# Antibody variants against an inhibitor I9 domain-containing protein

The target is an inhibitor I9 domain-containing protein from leotiomyceta: MSNRTKIRVTYDSLESYSSNGGNVSDIIEKDTGRPVAQTRSLPPFILPVELTESAITQLKAISGIKVEDVPNEENR

Starting antibody Fv (heavy chain H:, light chain L:, each numbered sequentially): VH: QVQLVQSGAEVKKPGASVKVSCKASGYTFTDFMMHWVRQAPGQGLEWVGWIYPKNGETFYAQKFRGRVTMTRDTSISTAYMELSRLRSDDTAVYYCARADPGYGPFVFDYWGRGTLVTVSS VL: QAVLTQPPSVSGAPGQRVTISCTGSSSNLGIGYIAHWYQQLPGTAPKLLIYGNKFRFSGVPDRFSGSKSGTSASLAITGLQAEDEADYYCQSFDRSLKAAVFGGGTQLTVL

A model of the two together, with the target as the first chain:
Amino acid sequence: MSNRTKIRVTYDSLESYSSNGGNVSDIIEKDTGRPVAQTRSLPPFILPVELTESAITQLKAISGIKVEDVPNEENR
Amino acid sequence: QVQLVQSGAEVKKPGASVKVSCKASGYTFTDFMMHWVRQAPGQGLEWVGWIYPKNGETFYAQKFRGRVTMTRDTSISTAYMELSRLRSDDTAVYYCARADPGYGPFVFDYWGRGTLVTVSS
Amino acid sequence: QAVLTQPPSVSGAPGQRVTISCTGSSSNLGIGYIAHWYQQLPGTAPKLLIYGNKFRFSGVPDRFSGSKSGTSASLAITGLQAEDEADYYCQSFDRSLKAAVFGGGTQLTVL
Repeated sequence: MSNRTKIRVTYDSLESYSSNGGNVSDIIEKDTGRPVAQTRSLPPFILPVELTESAITQLKAISGIKVEDVPNEENR
Repeated sequence: QVQLVQSGAEVKKPGASVKVSCKASGYTFTDFMMHWVRQAPGQGLEWVGWIYPKNGETFYAQKFRGRVTMTRDTSISTAYMELSRLRSDDTAVYYCARADPGYGPFVFDYWGRGTLVTVSS
Repeated sequence: QAVLTQPPSVSGAPGQRVTISCTGSSSNLGIGYIAHWYQQLPGTAPKLLIYGNKFRFSGVPDRFSGSKSGTSASLAITGLQAEDEADYYCQSFDRSLKAAVFGGGTQLTVL
């Protein structure tokens, strides 16, 4: 059982997307069991996604991307 | 549907330059990266670089830096690759290939038919 | 950095199963890296078969499948048919080269 945190992943540049896009998508897909939800823009905008701590740690090890917590909107 | 129509075969002497074109249709040209990949006769595939047509940003494989220039004309949905200071080992078929960002930056879903460039004395 | 390694040729009889291996390194087929596969019929451009290690591109028959384990990827073709006679290339991204890298290609002969 794993806690999940809603995360925004952003590429810093098109070159960063070129270098890291496959790796980022693979990490997210393996953690969620689903293809990464992202726009067709370049760099793609990755829709915020709930990830385990293991996936977040892997993403934070990648240079050229930003990994940020997204506040949970369902806290009333 | 998606088509990538490339310019015709070229014969060049060593030291010359060649400019190959790739006209895209059937999709929004500026939304997809365009890659160039070459194949020497009887050999495997070798990646040359990419261009992002929307803003003209490029990235070249180390081997080709200083000799290759990739450009585009968005008004006619056409990408170009120019290779200078040609050598006989630049003899190859040069392909343009599209990458759909939904699949990833290096997933080449559609290819042109290729342009044979022959460099001989 | 090292190019992806494929056997130069494989062969099989119609109806048989063949596999084509693709071996790389941690910088191109390690954890977090993915393999893609292309078919090239004689005199034609390559065509995408498999992307993301295992996903078939649109229109590709389900007798083509892909997998990846460690730093190796594999393409399997079952129910081999004469039209499968072609060259097959694996491809990945190499972190050290910051480039797409291809295998040397495998010539499949259907006997």

All structures and binding outcomes here are computed predictions, and none has been tested by experiment.

## Trial 1

Q: The starting design is the first template, meaning the best design so far. In CDR-H3, H:D100 forms a salt bridge with target R40, and H:G102 grazes target Q38. What do the replacements H:D100E and H:G102D do?

A: Predicted affinity rises, and this variant becomes the template. H:E100 keeps the bridge, while H:D102 still only grazes Q38. H:Y103 gains packing on target S25, and H:P101 leaves target L42. Extra negative charge near R40 may help, but neither replacement is tested alone.

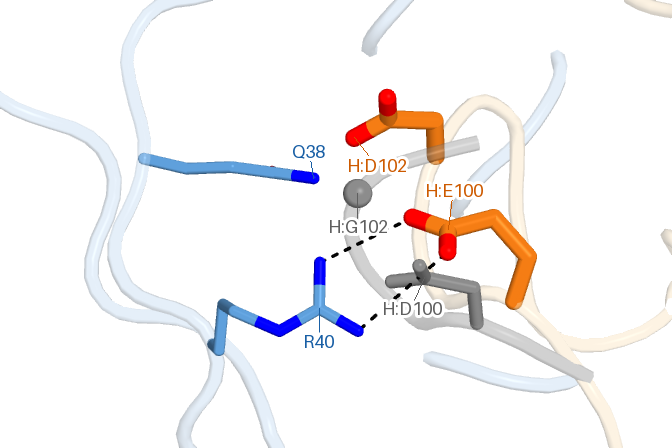
H:G102D and H:D100E near target Q38 and R40, with old side chains gray, new ones orange and target residues blue. In every panel, a dashed line is a polar contact in that particular model; some don't hold up in repeat predictions, and the text doesn't count them.

## Trial 2

Q: H:M33 in CDR-H1 rests against target L42, and H:Y103 in CDR-H3 against target S25. How do H:M33L and H:Y103F fare?

A: The pair is predicted to be neutral, so the template stays. H:L33 touches target L14 and L42, and H:P101 regains L42, but H:F103 makes no lasting contact. These gains and losses may cancel.

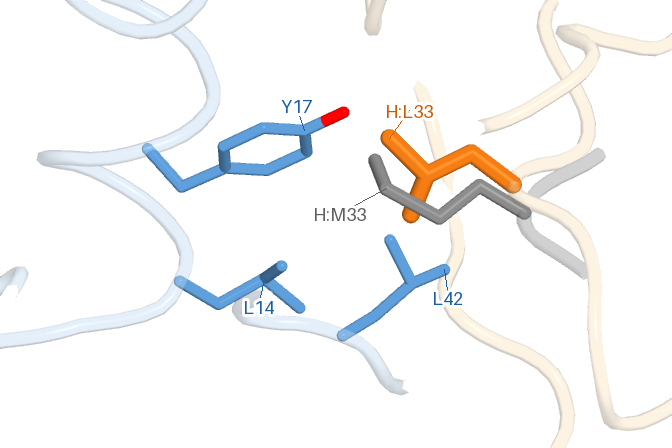
H:M33L with target L14, Y17 and L42.

## Trial 3

Q: H:P105 in CDR-H3 lies against the helical target residues Y17 and S18, while L:F93 in CDR-L3 covers target S19. What follows from H:P105H and L:F93L?

A: Predicted affinity falls sharply, and both are dropped. The antibody can no longer be placed reliably on the target. Histidine may crowd the helix, or leucine may cover it less well than a ring does.

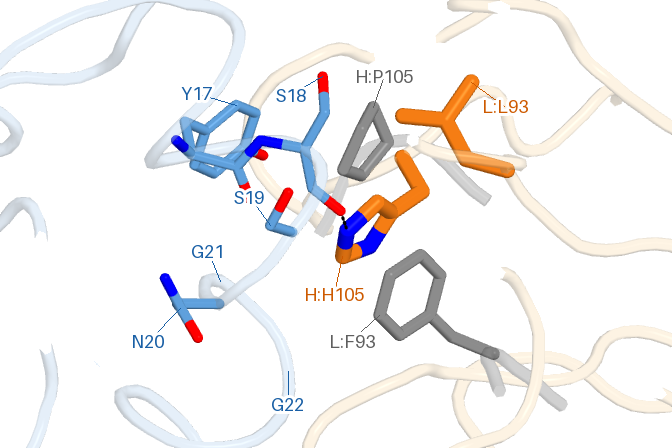
H:P105H and L:F93L beside target Y17 through G22.

## Trial 4

Q: H:F32 in CDR-H1 leans on target R40, and L:I34 in CDR-L1 touches target G22 and D26. What is the effect of H:F32H with L:I34R?

A: Predicted affinity is about the same, and the template is kept. L:R34 forms salt bridges with target D26 and E29, and L:G32 gains a backbone-to-backbone hydrogen bond with target N23. However, H:H32 hardly reaches R40, H:P101 loses its backbone bond to target Y17, and H:Y103 leaves target S25. The new charge pairing seems only to offset the losses.

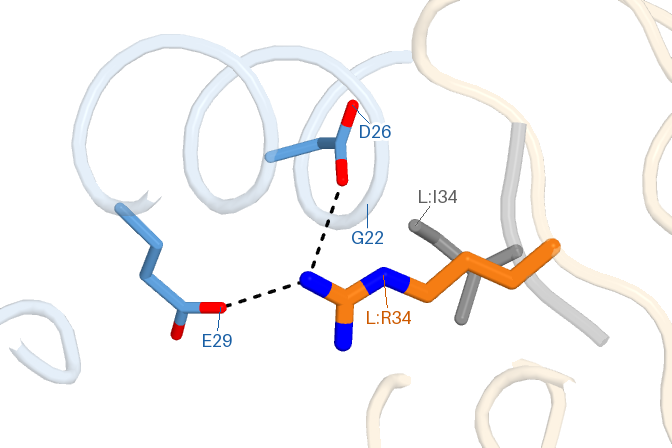
L:I34R with target G22, D26 and E29.

## Trial 5

Q: The backbone of H:P101 in CDR-H3 hydrogen-bonds to target Y17, and L:F55 in CDR-L2 brushes target E29. What happens with H:P101E and L:F55R?

A: They are predicted to destabilize the complex greatly and are discarded. No dependable binding geometry emerges. Arginine could in principle pair with E29, but removing proline may loosen the loop and add an acid between H:E100 and H:D102 at too high a cost.

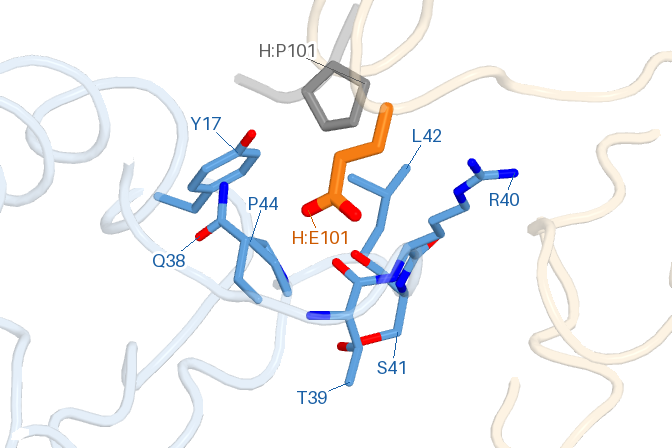
H:P101E with target Y17, Q38 through L42, and P44.

## Trial 6

Q: H:F32 contacts target R40, while H:Y52 in CDR-H2 sits on target L14 and L42. How do H:F32W and H:Y52M compare with the template?

A: This pair is predicted to be strongly deleterious and is not kept. Its placement is too uncertain to assign contacts. Methionine may cover the leucines less well than tyrosine's flat ring, or tryptophan may be too bulky.

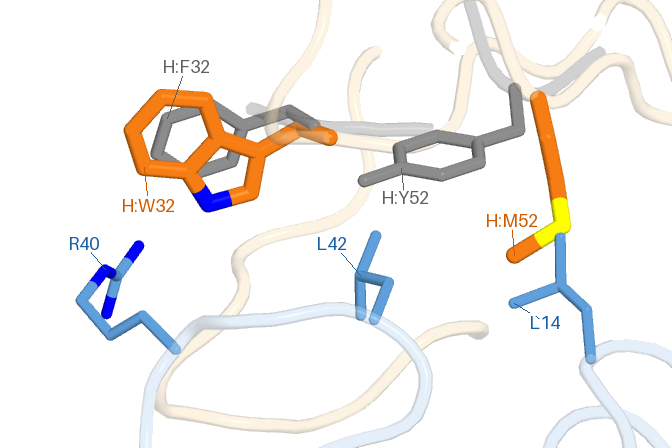
H:Y52M and H:F32W drawn on the template's pose, with target L14, R40 and L42.

## Trial 7

Q: H:Y103 touches target S25, and L:G32 in CDR-L1 skims target G22, N23 and D26. What do H:Y103R and L:G32R bring?

A: Predicted affinity falls steeply, so the template stands. With no reliable bound arrangement, contacts cannot explain the result. Nearby target acids are apparently not enough to accommodate this pair of long, positive side chains.

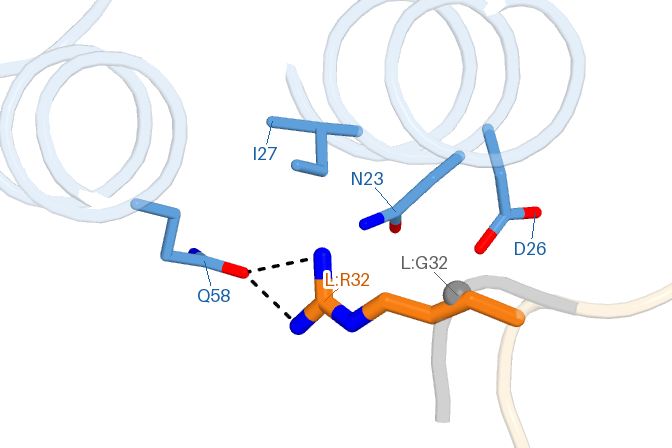
L:G32R with target N23, D26, I27 and Q58.

## Trial 8

Q: Within CDR-H3, H:Y103 meets target S25, and H:P105 meets target Y17 and S18. What comes of H:Y103T and H:P105W?

A: The complex is predicted to be much less stable, and neither is retained. The binding mode is again uncertain. Tryptophan may not fit where compact proline does, though losing the tyrosine ring could also matter.

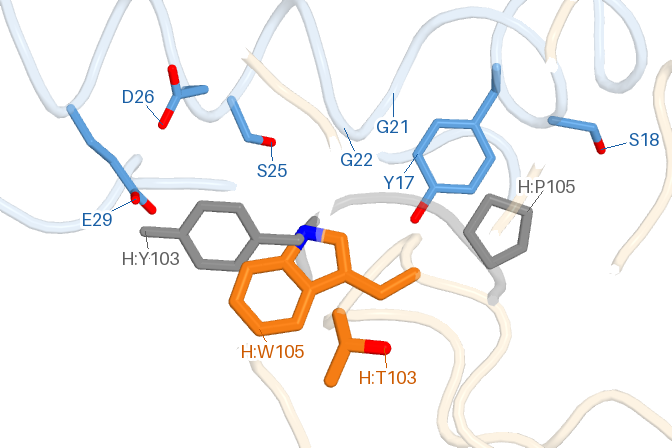
H:P105W and H:Y103T with target Y17, S18, G21, G22, S25, D26 and E29.

## Trial 9

Q: H:F106 in CDR-H3 presses against target S18, while L:I31 in CDR-L1 has no consistent partner. How does the design respond to H:F106N and L:I31A?

A: Predicted affinity rises sharply, giving a new template. H:N106 hydrogen-bonds to the S18 backbone, the L:A31 backbone to target N23, and L:Y33 to target N20. H:P105 gains packing on target G21 and G22, although H:P101 loses its bond to target Y17 and H:Y103 leaves target S25. Together, the smaller side chains may let the loops settle closer to the helix.

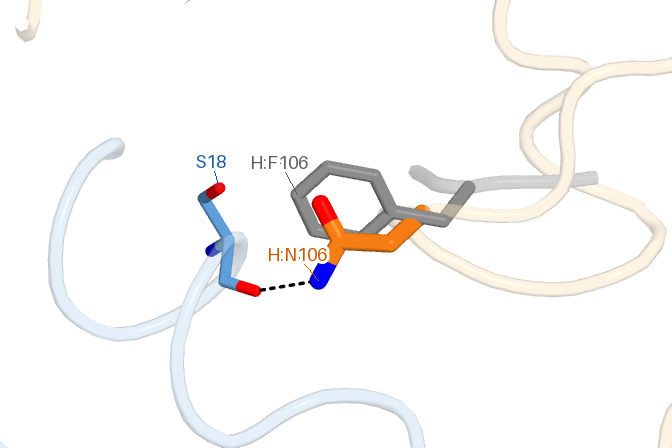
H:F106N with target S18.

## Trial 10

Q: H:E57 in CDR-H2 touches target L14, and H:P105 now spans target Y17, S18, G21 and G22. What results from H:E57Y and H:P105L?

A: A large fall in predicted affinity leaves the template unchanged. No trustworthy pose is found. Leucine is nonpolar too, so proline's shape or rigidity may be what counts, but H:E57Y could share the blame.

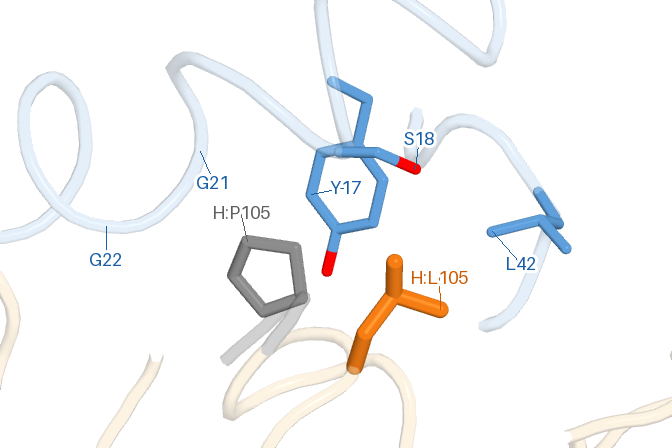
H:P105L with target Y17, S18, G21, G22 and L42.

## Trial 11

Q: H:E100 forms a salt bridge with target R40, and L:F93 rests on target S19. What about H:E100W with L:F93L?

A: The replacements are predicted to be highly deleterious and are set aside. H:W100 only brushes R40, and L:L93 merely skims the helix. H:N106 loses its bond to target S18, and packing on target L14 and G22 thins. New CDR-H3 contacts with target Y17 and E29 do not compensate. Losing the charge pair and the aromatic packing plausibly explains the fall.

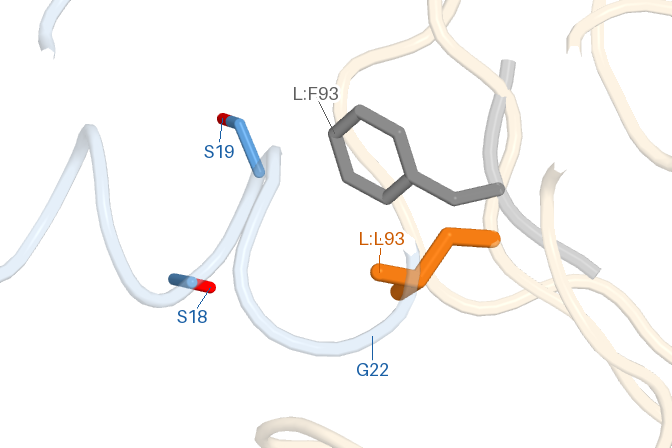
L:F93L with target S18, S19 and G22.

## Trial 12

Q: H:E100 pairs with target R40, while L:G32 lightly touches target N23 and D26. Where do H:E100D and L:G32N lead?

A: They are predicted to stabilize the complex, and both enter the template. H:D100, the starting residue, keeps the salt bridge. L:N32 hydrogen-bonds to D26, bonds through its backbone to N23, and packs against target D26 and I27. H:W50 gains contact with target E15 and L:F93 with target S18, while L:Y33 loses its bond to target N20. The small amide seems to suit this polar patch, though its contribution is not isolated.

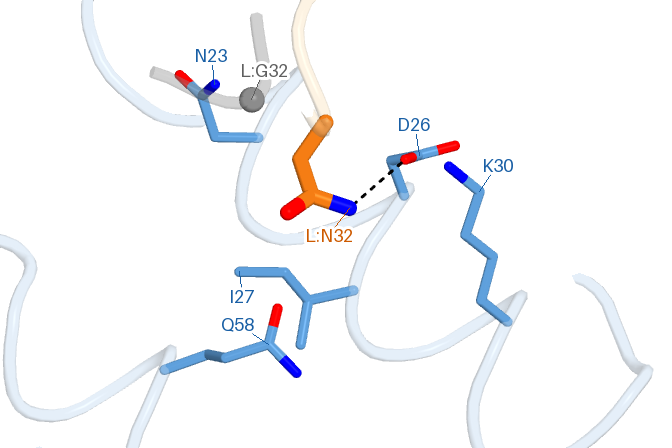
L:G32N with target N23, D26, I27, K30 and Q58.

## Trial 13

Q: H:M33 lies on target L14 and L42, and L:N32 engages target N23, D26 and I27. What do H:M33F and L:N32R change?

A: Predicted affinity falls far below that of the template, which stays. H:F33 adds contacts with target Y17 and S18, and L:K98 forms a salt bridge with target E15. Yet L:R32 holds only N23, and packing is lost between H:W50 and E15, H:D102 and target R40, and H:P105 and target G22. The larger residues may disturb the surrounding fit.

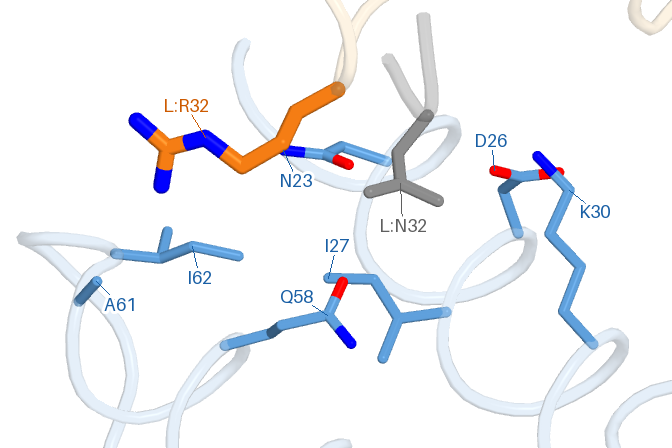
L:N32R with target N23, D26, I27, K30, Q58, A61 and I62.

## Trial 14

Q: L:N32 hydrogen-bonds to target N23 and D26, and L:F93 covers target S18 and S19. How do L:N32I and L:F93S perform?

A: They are predicted to destabilize the complex severely and are not carried forward. L:I32 finds no stable contact, and L:S93 scarcely reaches the serines. The likely reasons are that isoleucine's side chain cannot hydrogen-bond and serine is too small to replace a ring.

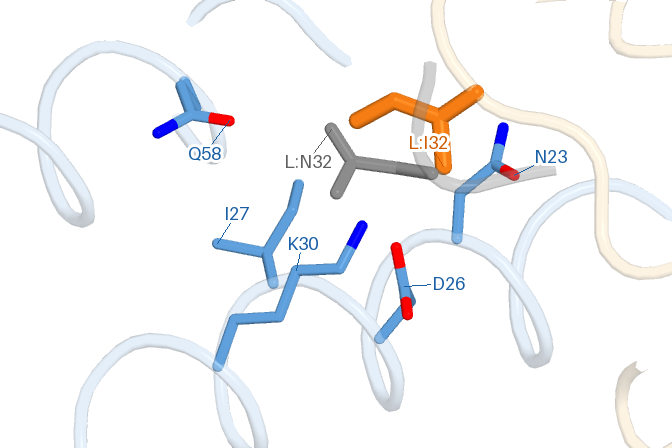
L:N32I with target N23, D26, I27, K30 and Q58.

## Trial 15

Q: H:F32 now just grazes target R40 and L42, while L:Y33 in CDR-L1 sits against target N23. What is expected of H:F32Y and L:Y33F?

A: The exchange is predicted to be neutral, and the template remains. H:Y32 hydrogen-bonds to R40, and L:F33 keeps the packing on N23. The added bond may do little more than replace one with water.

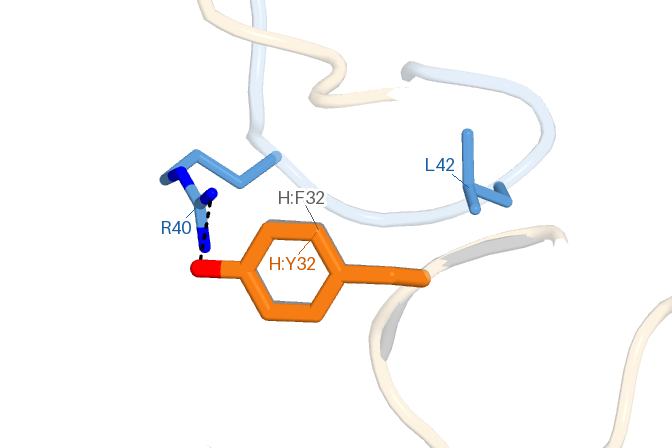
H:F32Y with target R40 and L42.

## Trial 16

Q: H:D102 packs against target R40 and forms a salt bridge with it, while H:P105 covers target Y17, S18, G21 and G22. What do H:D102Y and H:P105Q yield?

A: Predicted affinity falls markedly, and both are rejected. H:Y102 keeps the packing but loses the bridge. H:Q105 hydrogen-bonds to the backbone of S18 and G22 but leaves Y17. H:N106 loses a bond to S18, L:N32 its bond to target N23, and H:W50 its contact with target E15. Glutamine's bonds may come at its neighbours' expense, compounding the lost charge pair.

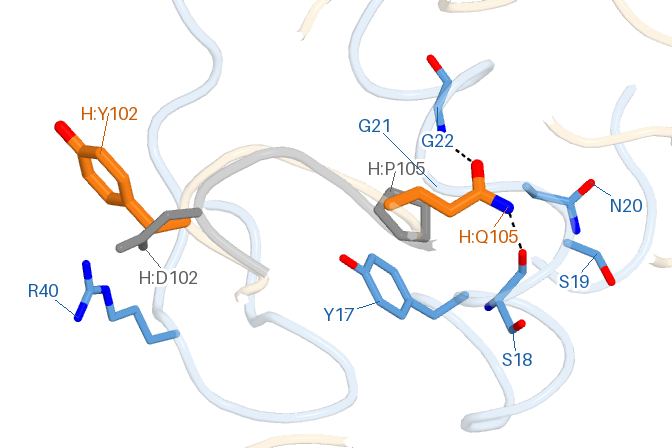
H:P105Q and H:D102Y with target Y17 through G22 and R40.

## Trial 17

Q: L:N32 contacts target N23, D26 and I27, and L:I34 touches target G22 and D26. What effect do L:N32Y and L:I34Q have?

A: The pair is predicted to be strongly deleterious, so the template holds. L:Y32 packs against N23 and I27 and hydrogen-bonds to target Q58, but gives up the bonds to N23 and D26. L:Q34 retains only D26. L:Y33 gains contacts with target S19, while H:N106 loses a bond to target S18. Longer reach seems a poor trade for the close fit along the helix.

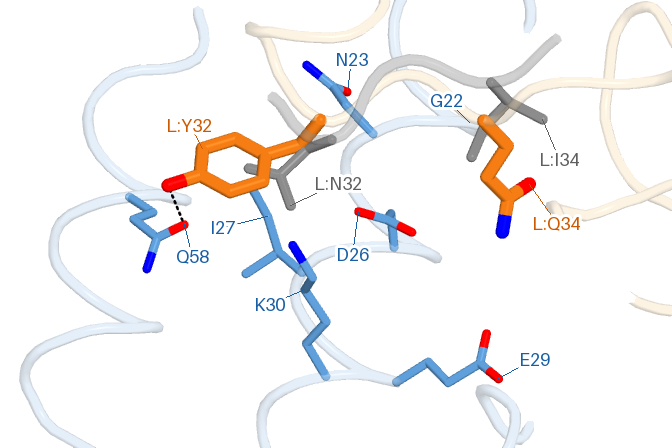
L:N32Y and L:I34Q with target G22, N23, D26, I27, E29, K30 and Q58.

## What the predictions favor

The best design overall comes from trial 12: VH: QVQLVQSGAEVKKPGASVKVSCKASGYTFTDFMMHWVRQAPGQGLEWVGWIYPKNGETFYAQKFRGRVTMTRDTSISTAYMELSRLRSDDTAVYYCARADPDYGPNVFDYWGRGTLVTVSS VL: QAVLTQPPSVSGAPGQRVTISCTGSSSNLGANYIAHWYQQLPGTAPKLLIYGNKFRFSGVPDRFSGSKSGTSASLAITGLQAEDEADYYCQSFDRSLKAAVFGGGTQLTVL

It carries H:G102D, H:F106N, L:I31A and L:G32N, and its predicted affinity is far above that of the start, with a confidently modelled interface.

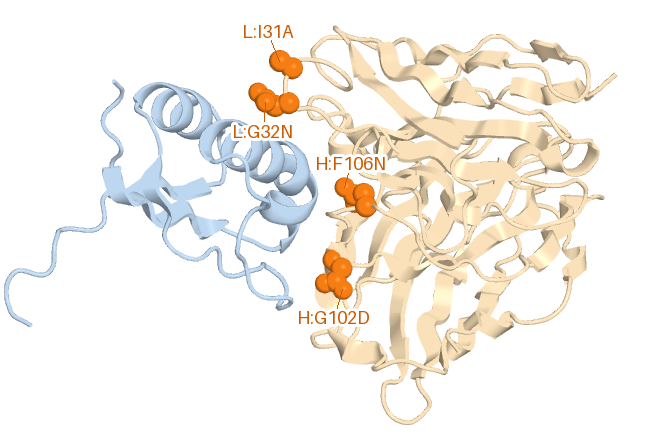
The final complex, with the target pale blue, the binder pale orange and side chains that differ from the start as orange spheres.

Because replacements come in pairs, preferences at single positions are inferences. Along target Y17 to I27, the predictions favor a close fit: compact H:P105, small L:A31, and short hydrogen-bonding amides at H:N106 and L:N32, supported by aromatic L:F93 and nonpolar L:I34. They favor acids at H:100 and H:102 facing target R40. Hydrophobic H:M33, H:W50 and H:Y52 cover the patch formed by target L14 and L42, though H:W50 is never varied.

Conservative replacements appear tolerated at H:F32, H:M33, H:Y103 and L:Y33. The predictions argue against replacing H:P105, shrinking L:F93, putting bulky or nonpolar residues at L:32, or removing the acids beside target R40. New contacts alone bring no predicted benefit when they cost the existing fit.